The target was FliS, a bacterial chaperone that binds flagellin before its export. The site was a largely helical surface, formed by a stretch near the start of the chain and another leading into the C-terminal tail.

Target sequence: MDTRKAILSYQYSERMKSGLIIGTQLLEQLISLKSEEEISGGKKVLIWYIEGLLRELRIAENVLGTFEYEGLERKLMELIGRIQMSQYQEAQRSFSESISLVTTSCQHSMSYLIEKKLV

Starting design, a 64-residue minibinder: SKEKFKKYIKLHMKIIKKIVKKIGKDVKEFLYNFLKTDLQAYKIIFGKPDPELIKEIKDFFESL

Predicted complex (target, then binder):
């Protein structure tokens, strides 16, 4: 790892973490909806949101390499499938696992910045 | 694990402390928001944070 990659990794990790938290909150709202029509629309919007996160991840992987967030792309694709199939508890677990994965990567970049006294 | 995530939060506090030392206390409220986000992540992964962890973060902010 070098200084430039550590800074970019930290920044992308924080952005992805925030995006995943928002996604988790949107899923919580989707589960609380009462009508079938509202639920159907909410599923589409949440899937579109996750597809946006997937595009951001692919940009980050192009800059940082595919090992930085190994497994995260698979988790986001799994999330889309879980939501399409109305497997909301499984989707909540996938969000939690995705956040944990991102924070692990963020921890590595922060440790590097501290070790090199760049902060 | 909860222990590993708490280490992550403590690492984040260490970075914030170093930034405040370099830039000044003007930015401390802005930087505290990153710790609030970490608590939201904690809640999603593990459930409600221990009062001790919340107190530690609050005490850290007041120490800046």
């Amino acid at each position: 790892m070098d200084t430039r990659k550590a800074i970019l990794s930290y920044q992308y990790s924080e952005r992805m973490k925030s995006g995943l938290i928002i996604g988790t909150q949107l899923l919580e709202q989707l589960i609380s909806l009462k009508s079938e029509e509202e639920i159907s629309g909410g599923k589409k919007v949440l899937i579109w949101y996750i597809e946006g996160l997937l595009r951001e991840l692919r940009i980050a992987e192009n800059v940082l390499g595919t090992f930085e967030y190994e497994g995260l792309e698979r988790k986001l694709m799994e999330l889309i499938g879980r939501i399409q199939m109305s497997q909301y508890q499984e989707a909540q677990r996938s969000f939690s696992e995705s956040i944990s994965l991102v924070t692990t990567s963020c921890q590595h970049s922060m440790s590097y910045l501290i070790e090199k006294k760049l902060v | 694990s909860k222990e590993k995530f708490k280490k992550y939060i403590k690492l984040h506090m260490k970075i914030i402390k170093k930034i405040v030392k370099k830039i000044g206390k003007d930015v401390k409220e802005f930087l505290y928001n990153f710790l609030k986000t970490d608590l939201q992540a904690y809640k999603i992964i593990f459930g409600k944070p221990d009062p001790e962890l919340i107190k530690e973060i609050k005490d850290f902010f007041e120490s800046l």

All structures and binding outcomes described here were computed, and none was measured in an experiment.

On the binder's first helix, Tyr8 lay against the target's Thr103, Cys106, Gln107 and Met110 and hydrogen-bonded to its Glu14 and Lys17. Binder Leu11 and Ile15 covered target Met110 and Ile114, while binder His12 hydrogen-bonded to target Tyr10. On the second helix, Asp38 formed a salt bridge with target Lys17, and binder Ile44 and Ile45 gathered around target Ile99. Each mutant was made from the running best, initially this design.

Computationally, the binder carrying His12Asn+Ile15Trp bound unfavorably compared with the starting design. It could not be placed reliably on the target, so its contacts were unknown. Asparagine may have been too short to reach target Tyr10, or tryptophan too bulky beside target Met110 and Ile114. The starting design was kept.

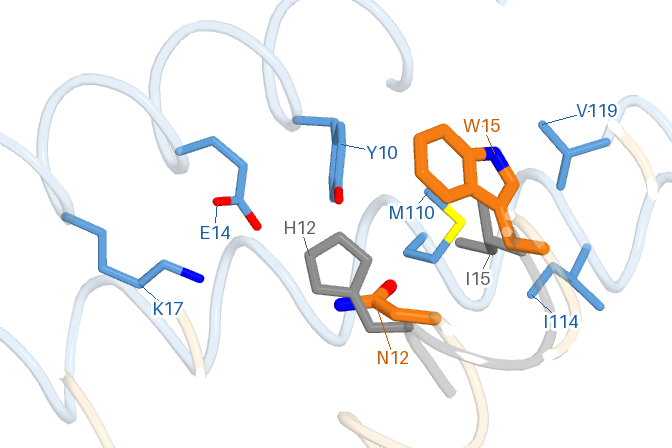
His12Asn+Ile15Trp, with old side chains in gray, new ones in orange, and target residues including Tyr10, Met110 and Ile114 in blue. In every panel, a dashed line is a polar contact in that particular model; the text follows the consensus of the predictions, so the two can differ.

The Phe34Asn+Thr37Asp mutant's predicted affinity was far higher than that of the running best. On the second helix, Phe34 had only grazed target Tyr10, whereas asparagine hydrogen-bonded to it and lay against target Glu14. Thr37 had skimmed target Lys17, Ser18 and Ile21, and aspartate settled against Ile21. Binder Tyr8 lost its hydrogen bond to target Glu14. A small amide plausibly suited this polar patch better than a phenyl ring, though either mutation could have contributed. Both were carried forward.

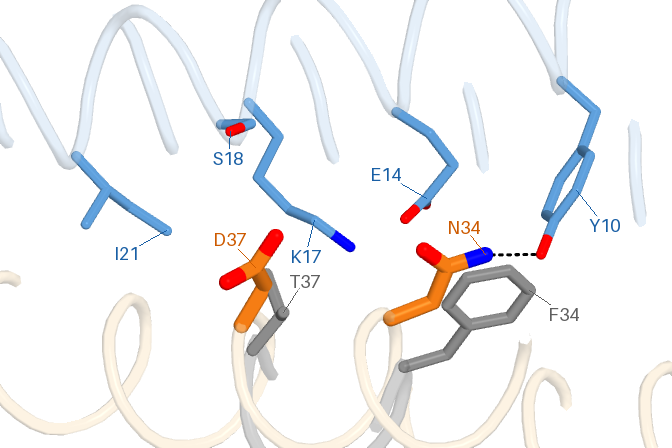
Phe34Asn+Thr37Asp beside target Tyr10, Glu14, Lys17, Ser18 and Ile21.

Relative to the new running best, Val20Ile+Asn34Phe made the modelled interaction much weaker. Binder position 20 had no lasting target contact with either side chain. Restoring phenylalanine removed the hydrogen bond to target Tyr10 and the close fit against target Glu14. This pointed to Asn34 as valuable, although Ile20 might have disturbed the binder's own fold.

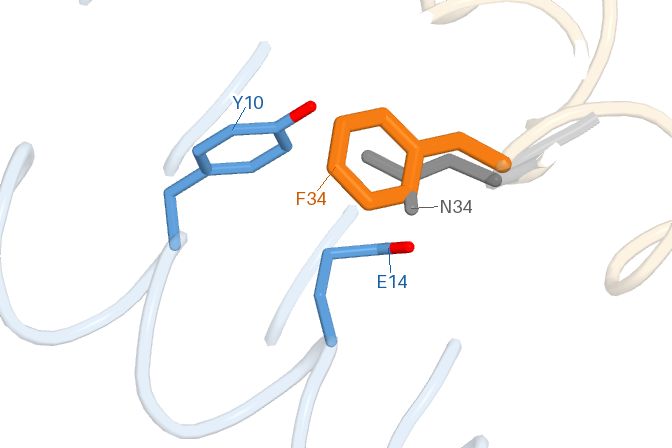
Asn34Phe beside target Tyr10 and Glu14.

In the computation, His12Gln+Asp37Tyr bound very unfavorably compared with the running best. Gln12 still reached target Tyr10 and Met110 and added a hydrogen bond to target Glu14, but Tyr37 merely brushed target Ile21. Binder Asn34 also lost its hold on target Tyr10 and Glu14. New hydrogen bonds, including ones from binder Lys4 and Tyr8, apparently did not repay the losses on the second helix.

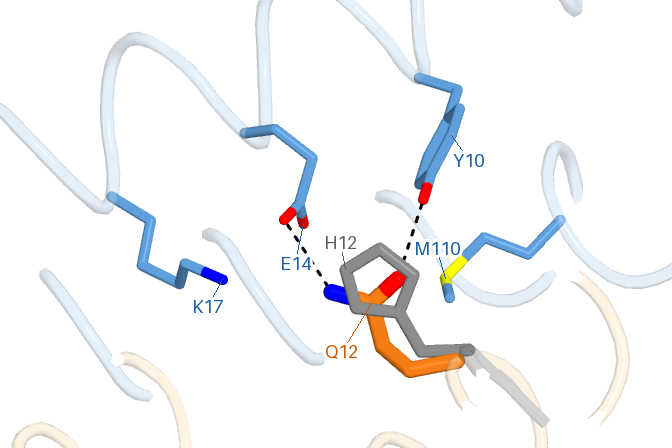
His12Gln among target Tyr10, Glu14, Lys17 and Met110.

The expected affinity of Leu11Ile+Ala41Lys was far below that of the running best. No dependable binding arrangement emerged. Leu11 had rested on target Gln107, Met110, Ser111 and Ile114, and isoleucine, which branches nearer the backbone, may have fitted poorly there. Alternatively, lysine may have brought unwelcome bulk and charge toward target Ile21 and Ile99, which Ala41 had scarcely reached.

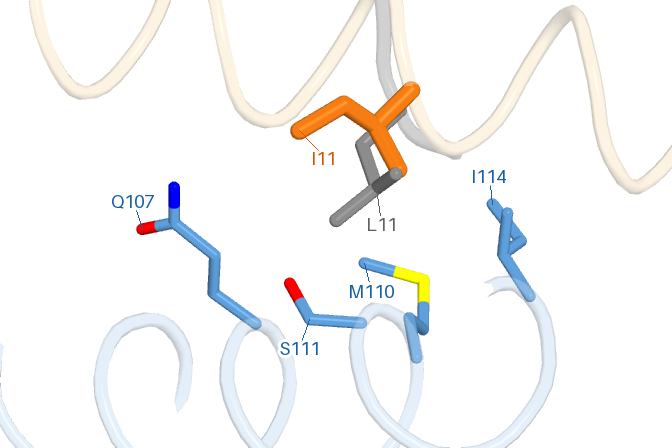
Leu11Ile, overlaid on the earlier design's pose, with target Gln107, Met110, Ser111 and Ile114.

Tyr8Leu+Lys14Leu made the predicted interaction much weaker than the running best's. Leu14 touched target Ile114 just as lysine had. Leu8 stayed against target Thr103, Gln107 and Met110, but no longer reached Cys106 and had no hydroxyl to bond with target Lys17. Binder Asn34 also slipped off target Glu14. Tyrosine's ability to span both target helices was the likelier loss.

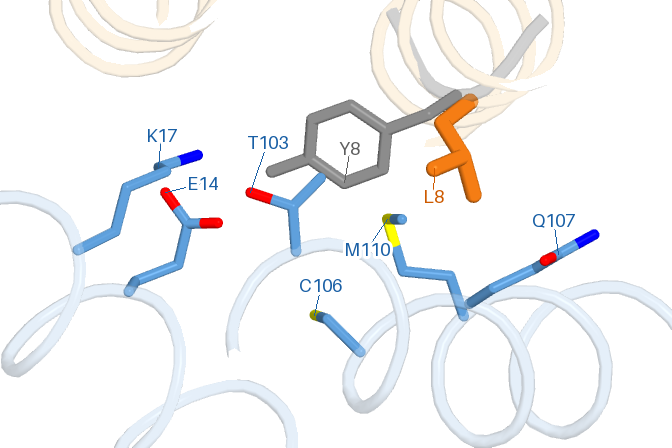
Tyr8Leu with target Lys17, Thr103, Cys106, Gln107 and Met110.

Computationally, the binder carrying Tyr8Gln+Asn34His bound far less favorably than the running best. Gln8 hydrogen-bonded to the backbone of target Thr103 but gave up target Lys17 and Cys106. His34 bonded to target Glu14 instead of Tyr10. Both positions still made hydrogen bonds, suggesting that the partner and the surrounding fit mattered more than simply having a bond.

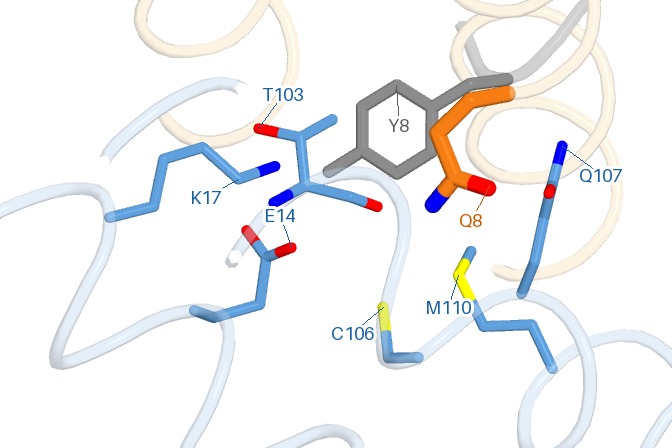
Tyr8Gln with target Lys17, Thr103, Cys106, Gln107 and Met110.

The Leu11Lys+Ala41Ile mutant's modelled affinity was much lower than that of the running best. Lys11 hydrogen-bonded to target Ser111 and still touched Ile114, but left the target's Gln107 and Met110. Ile41 gained contact with target Lys17, Ile21 and Ile99, while binder Ile44 and Ile45 both lost Ile99. The larger residue may have propped its neighbours away from the surface.

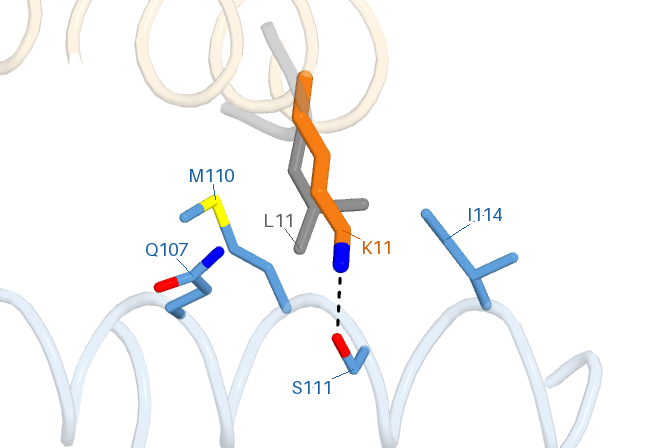
Leu11Lys facing target Gln107, Met110, Ser111 and Ile114.

Relative to the running best, His12Asn+Asp38Gln greatly weakened the computed interaction. The complex was too uncertain for contacts to be read. His12 had engaged target Tyr10 and Met110, and Asp38 had paired with target Lys17. Neutral glutamine would ease repulsion from nearby target Glu14 but forfeit that salt bridge, so either mutation could have been costly.

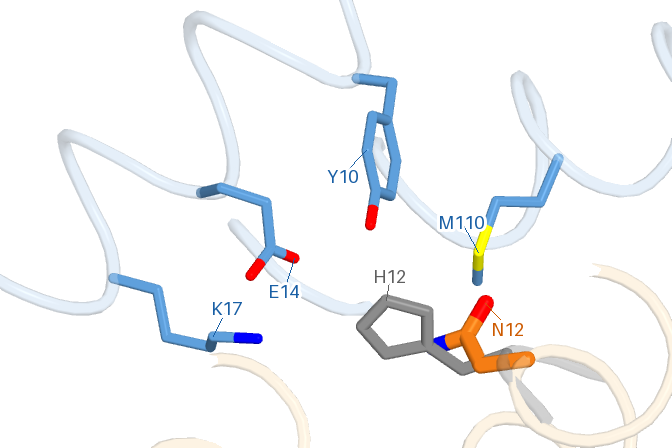
His12Asn, overlaid on the earlier design's pose, with target Tyr10, Glu14, Lys17 and Met110.

The binder carrying Lys4Glu+Asp37Thr was predicted to bind unfavorably compared with the running best. Binder position 4 only skirted target Gln107 before and after, while the restored Thr37 leaned on target Lys17 instead of Ile21. This was consistent with Asp37 being useful, although the charge reversal at position 4 could also have mattered.

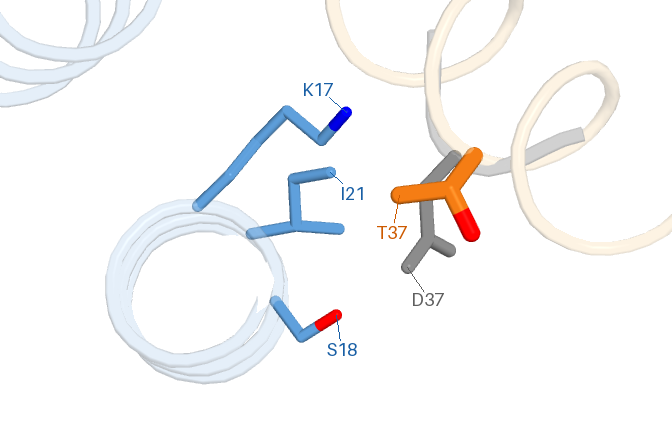
Asp37Thr near target Lys17, Ser18 and Ile21.

For His12Ile+Ile15Met, computed affinity fell far below that of the running best. This mutant found no convincing position on the target. Isoleucine could not reproduce histidine's hydrogen bond to target Tyr10, and the longer methionine may have crowded target Met110 and Ile114, but both explanations remained conjecture.

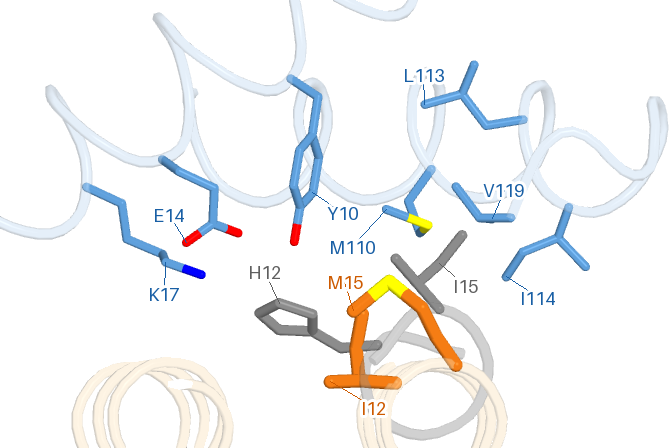
His12Ile+Ile15Met with target residues including Tyr10, Met110, Leu113 and Ile114.

Against the running best, Tyr8Glu+Lys22Met made the predicted interaction much weaker. Glu8 hydrogen-bonded to target Thr104 and kept Gln107, but abandoned the target's Lys17, Thr103, Cys106 and Met110. Lys22 had rested on target Val119, whereas methionine only grazed target Leu118. Binder Ile45 also lost target Ile99. Once more, a smaller side chain seemed unable to replace the tyrosine ring.

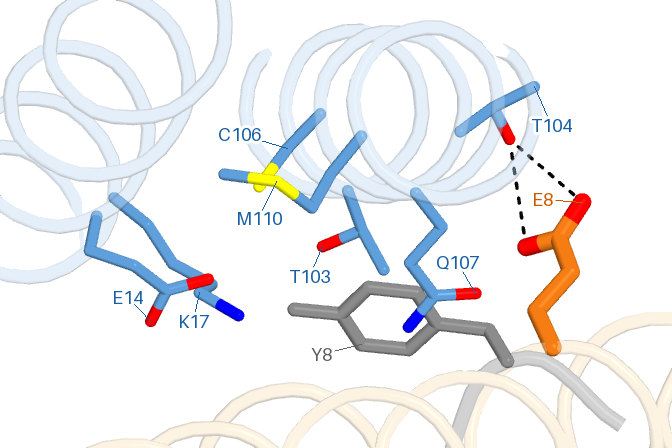
Tyr8Glu with target residues including Lys17, Thr103, Thr104, Gln107 and Met110.

As modelled, His12Glu+Asn34Tyr bound very unfavorably compared with the running best. Glu12 preserved the hydrogen bond to target Tyr10 but put a negative charge near target Glu14. Tyr34, like phenylalanine before it, made only glancing contact. Charge repulsion and the loss of asparagine's hydrogen bond were both plausible causes.

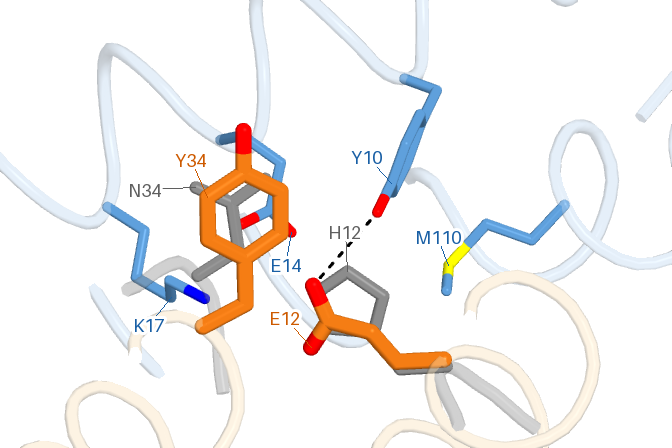
His12Glu+Asn34Tyr around target Tyr10, Glu14, Lys17 and Met110.

The Ile15Val+Lys18Arg mutant's predicted affinity was higher than that of the running best. The smaller Val15 retained target Met110 and Ile114. Where Lys18 had met only target Val119, arginine also lay against target Ile114, which binder Leu11 no longer touched. Arginine's long chain and flat tip can cover nonpolar surface, and valine may have left it room, though their effects were not separated. Both mutations were carried forward.

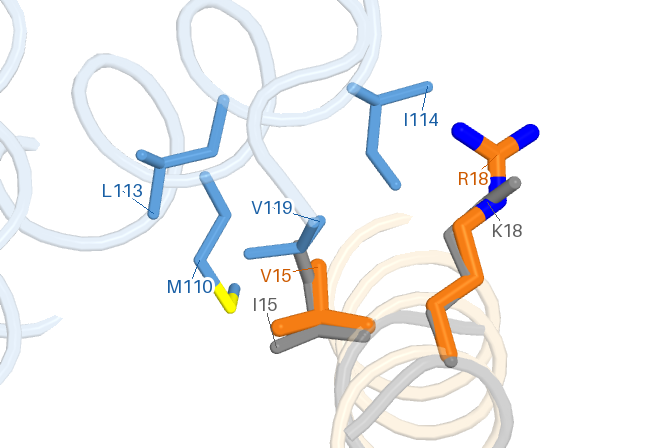
Ile15Val+Lys18Arg beside target Met110, Leu113, Ile114 and Val119.

Relative to this new running best, Leu11Met+Asp38Ser made the expected interaction far weaker. There was no trustworthy complex to explain why. Serine could not keep the salt bridge to target Lys17, and flexible methionine may have fitted target Met110 and Ser111 less snugly than leucine.

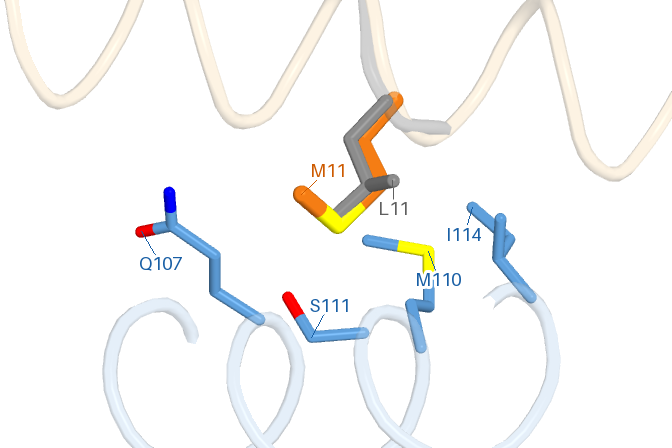
Leu11Met, overlaid on the earlier design's pose, with target Gln107, Met110, Ser111 and Ile114.

Computationally, the binder carrying Arg18Asp+Ile44Leu bound much less favorably than the running best. Asp18 kept target Val119 but lost Ile114, which binder Leu11 touched again. Leu44 stayed on target Ile21 and Thr24 and made a backbone hydrogen bond with target Ser96, but lost its packing against that serine and target Ile99. Poorer nonpolar coverage at either patch could have been responsible.

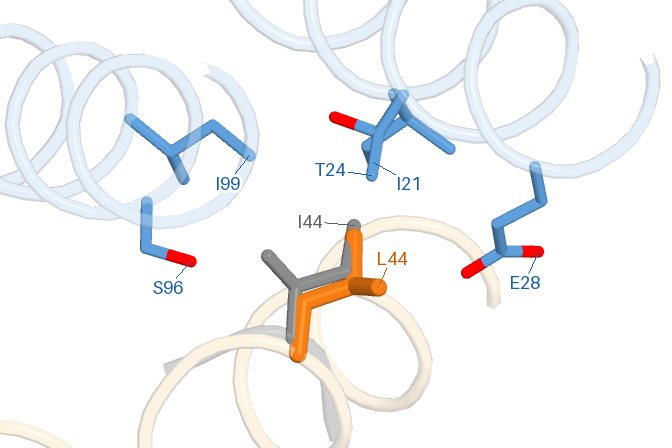
Ile44Leu among target Ile21, Thr24, Glu28, Ser96 and Ile99.

The best design overall carried Ile15Val+Lys18Arg+Phe34Asn+Thr37Asp. It was predicted to bind far better than the starting design, with a confidently modelled interface.

Final sequence: SKEKFKKYIKLHMKVIKRIVKKIGKDVKEFLYNNLKDDLQAYKIIFGKPDPELIKEIKDFFESL

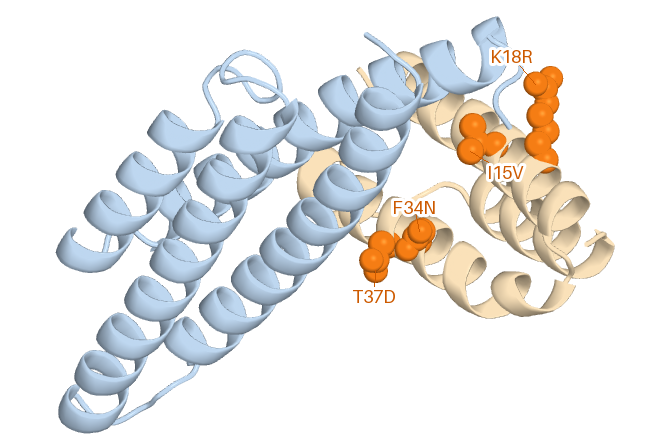
The whole final complex, with the target in pale blue, the binder in pale orange, and side chains that differ from the start as orange spheres.

Because mutations always came in pairs, preferences at single positions were inferences. On the binder's first helix, the predictions favored a tyrosine at 8, bridging target Lys17 and the surface from Thr103 to Met110, a leucine at 11 against target Met110 and Ser111, and a histidine at 12, both packing and hydrogen-bonding with target Tyr10. Toward the target's tail, they favored a compact nonpolar residue at 15 and an arginine at 18 spanning target Ile114 and Val119.

On the second helix, they favored small polar side chains near the target's Tyr10, Glu14 and Lys17: the binder's Asn34 for its hydrogen bond, Asp37 beside target Ile21, and Asp38 for its salt bridge. Further along, a small residue at 41 seemed to let binder Ile44 and Ile45 reach target Ile99. The predictions disfavored mutants with aromatic rings at binder positions 34 or 37, more bulk at 15 or 41, a charge at 11, an acid at 8, 12 or 18, or no acid at 38. Added hydrogen bonds did not rescue mutants that gave up these established contacts.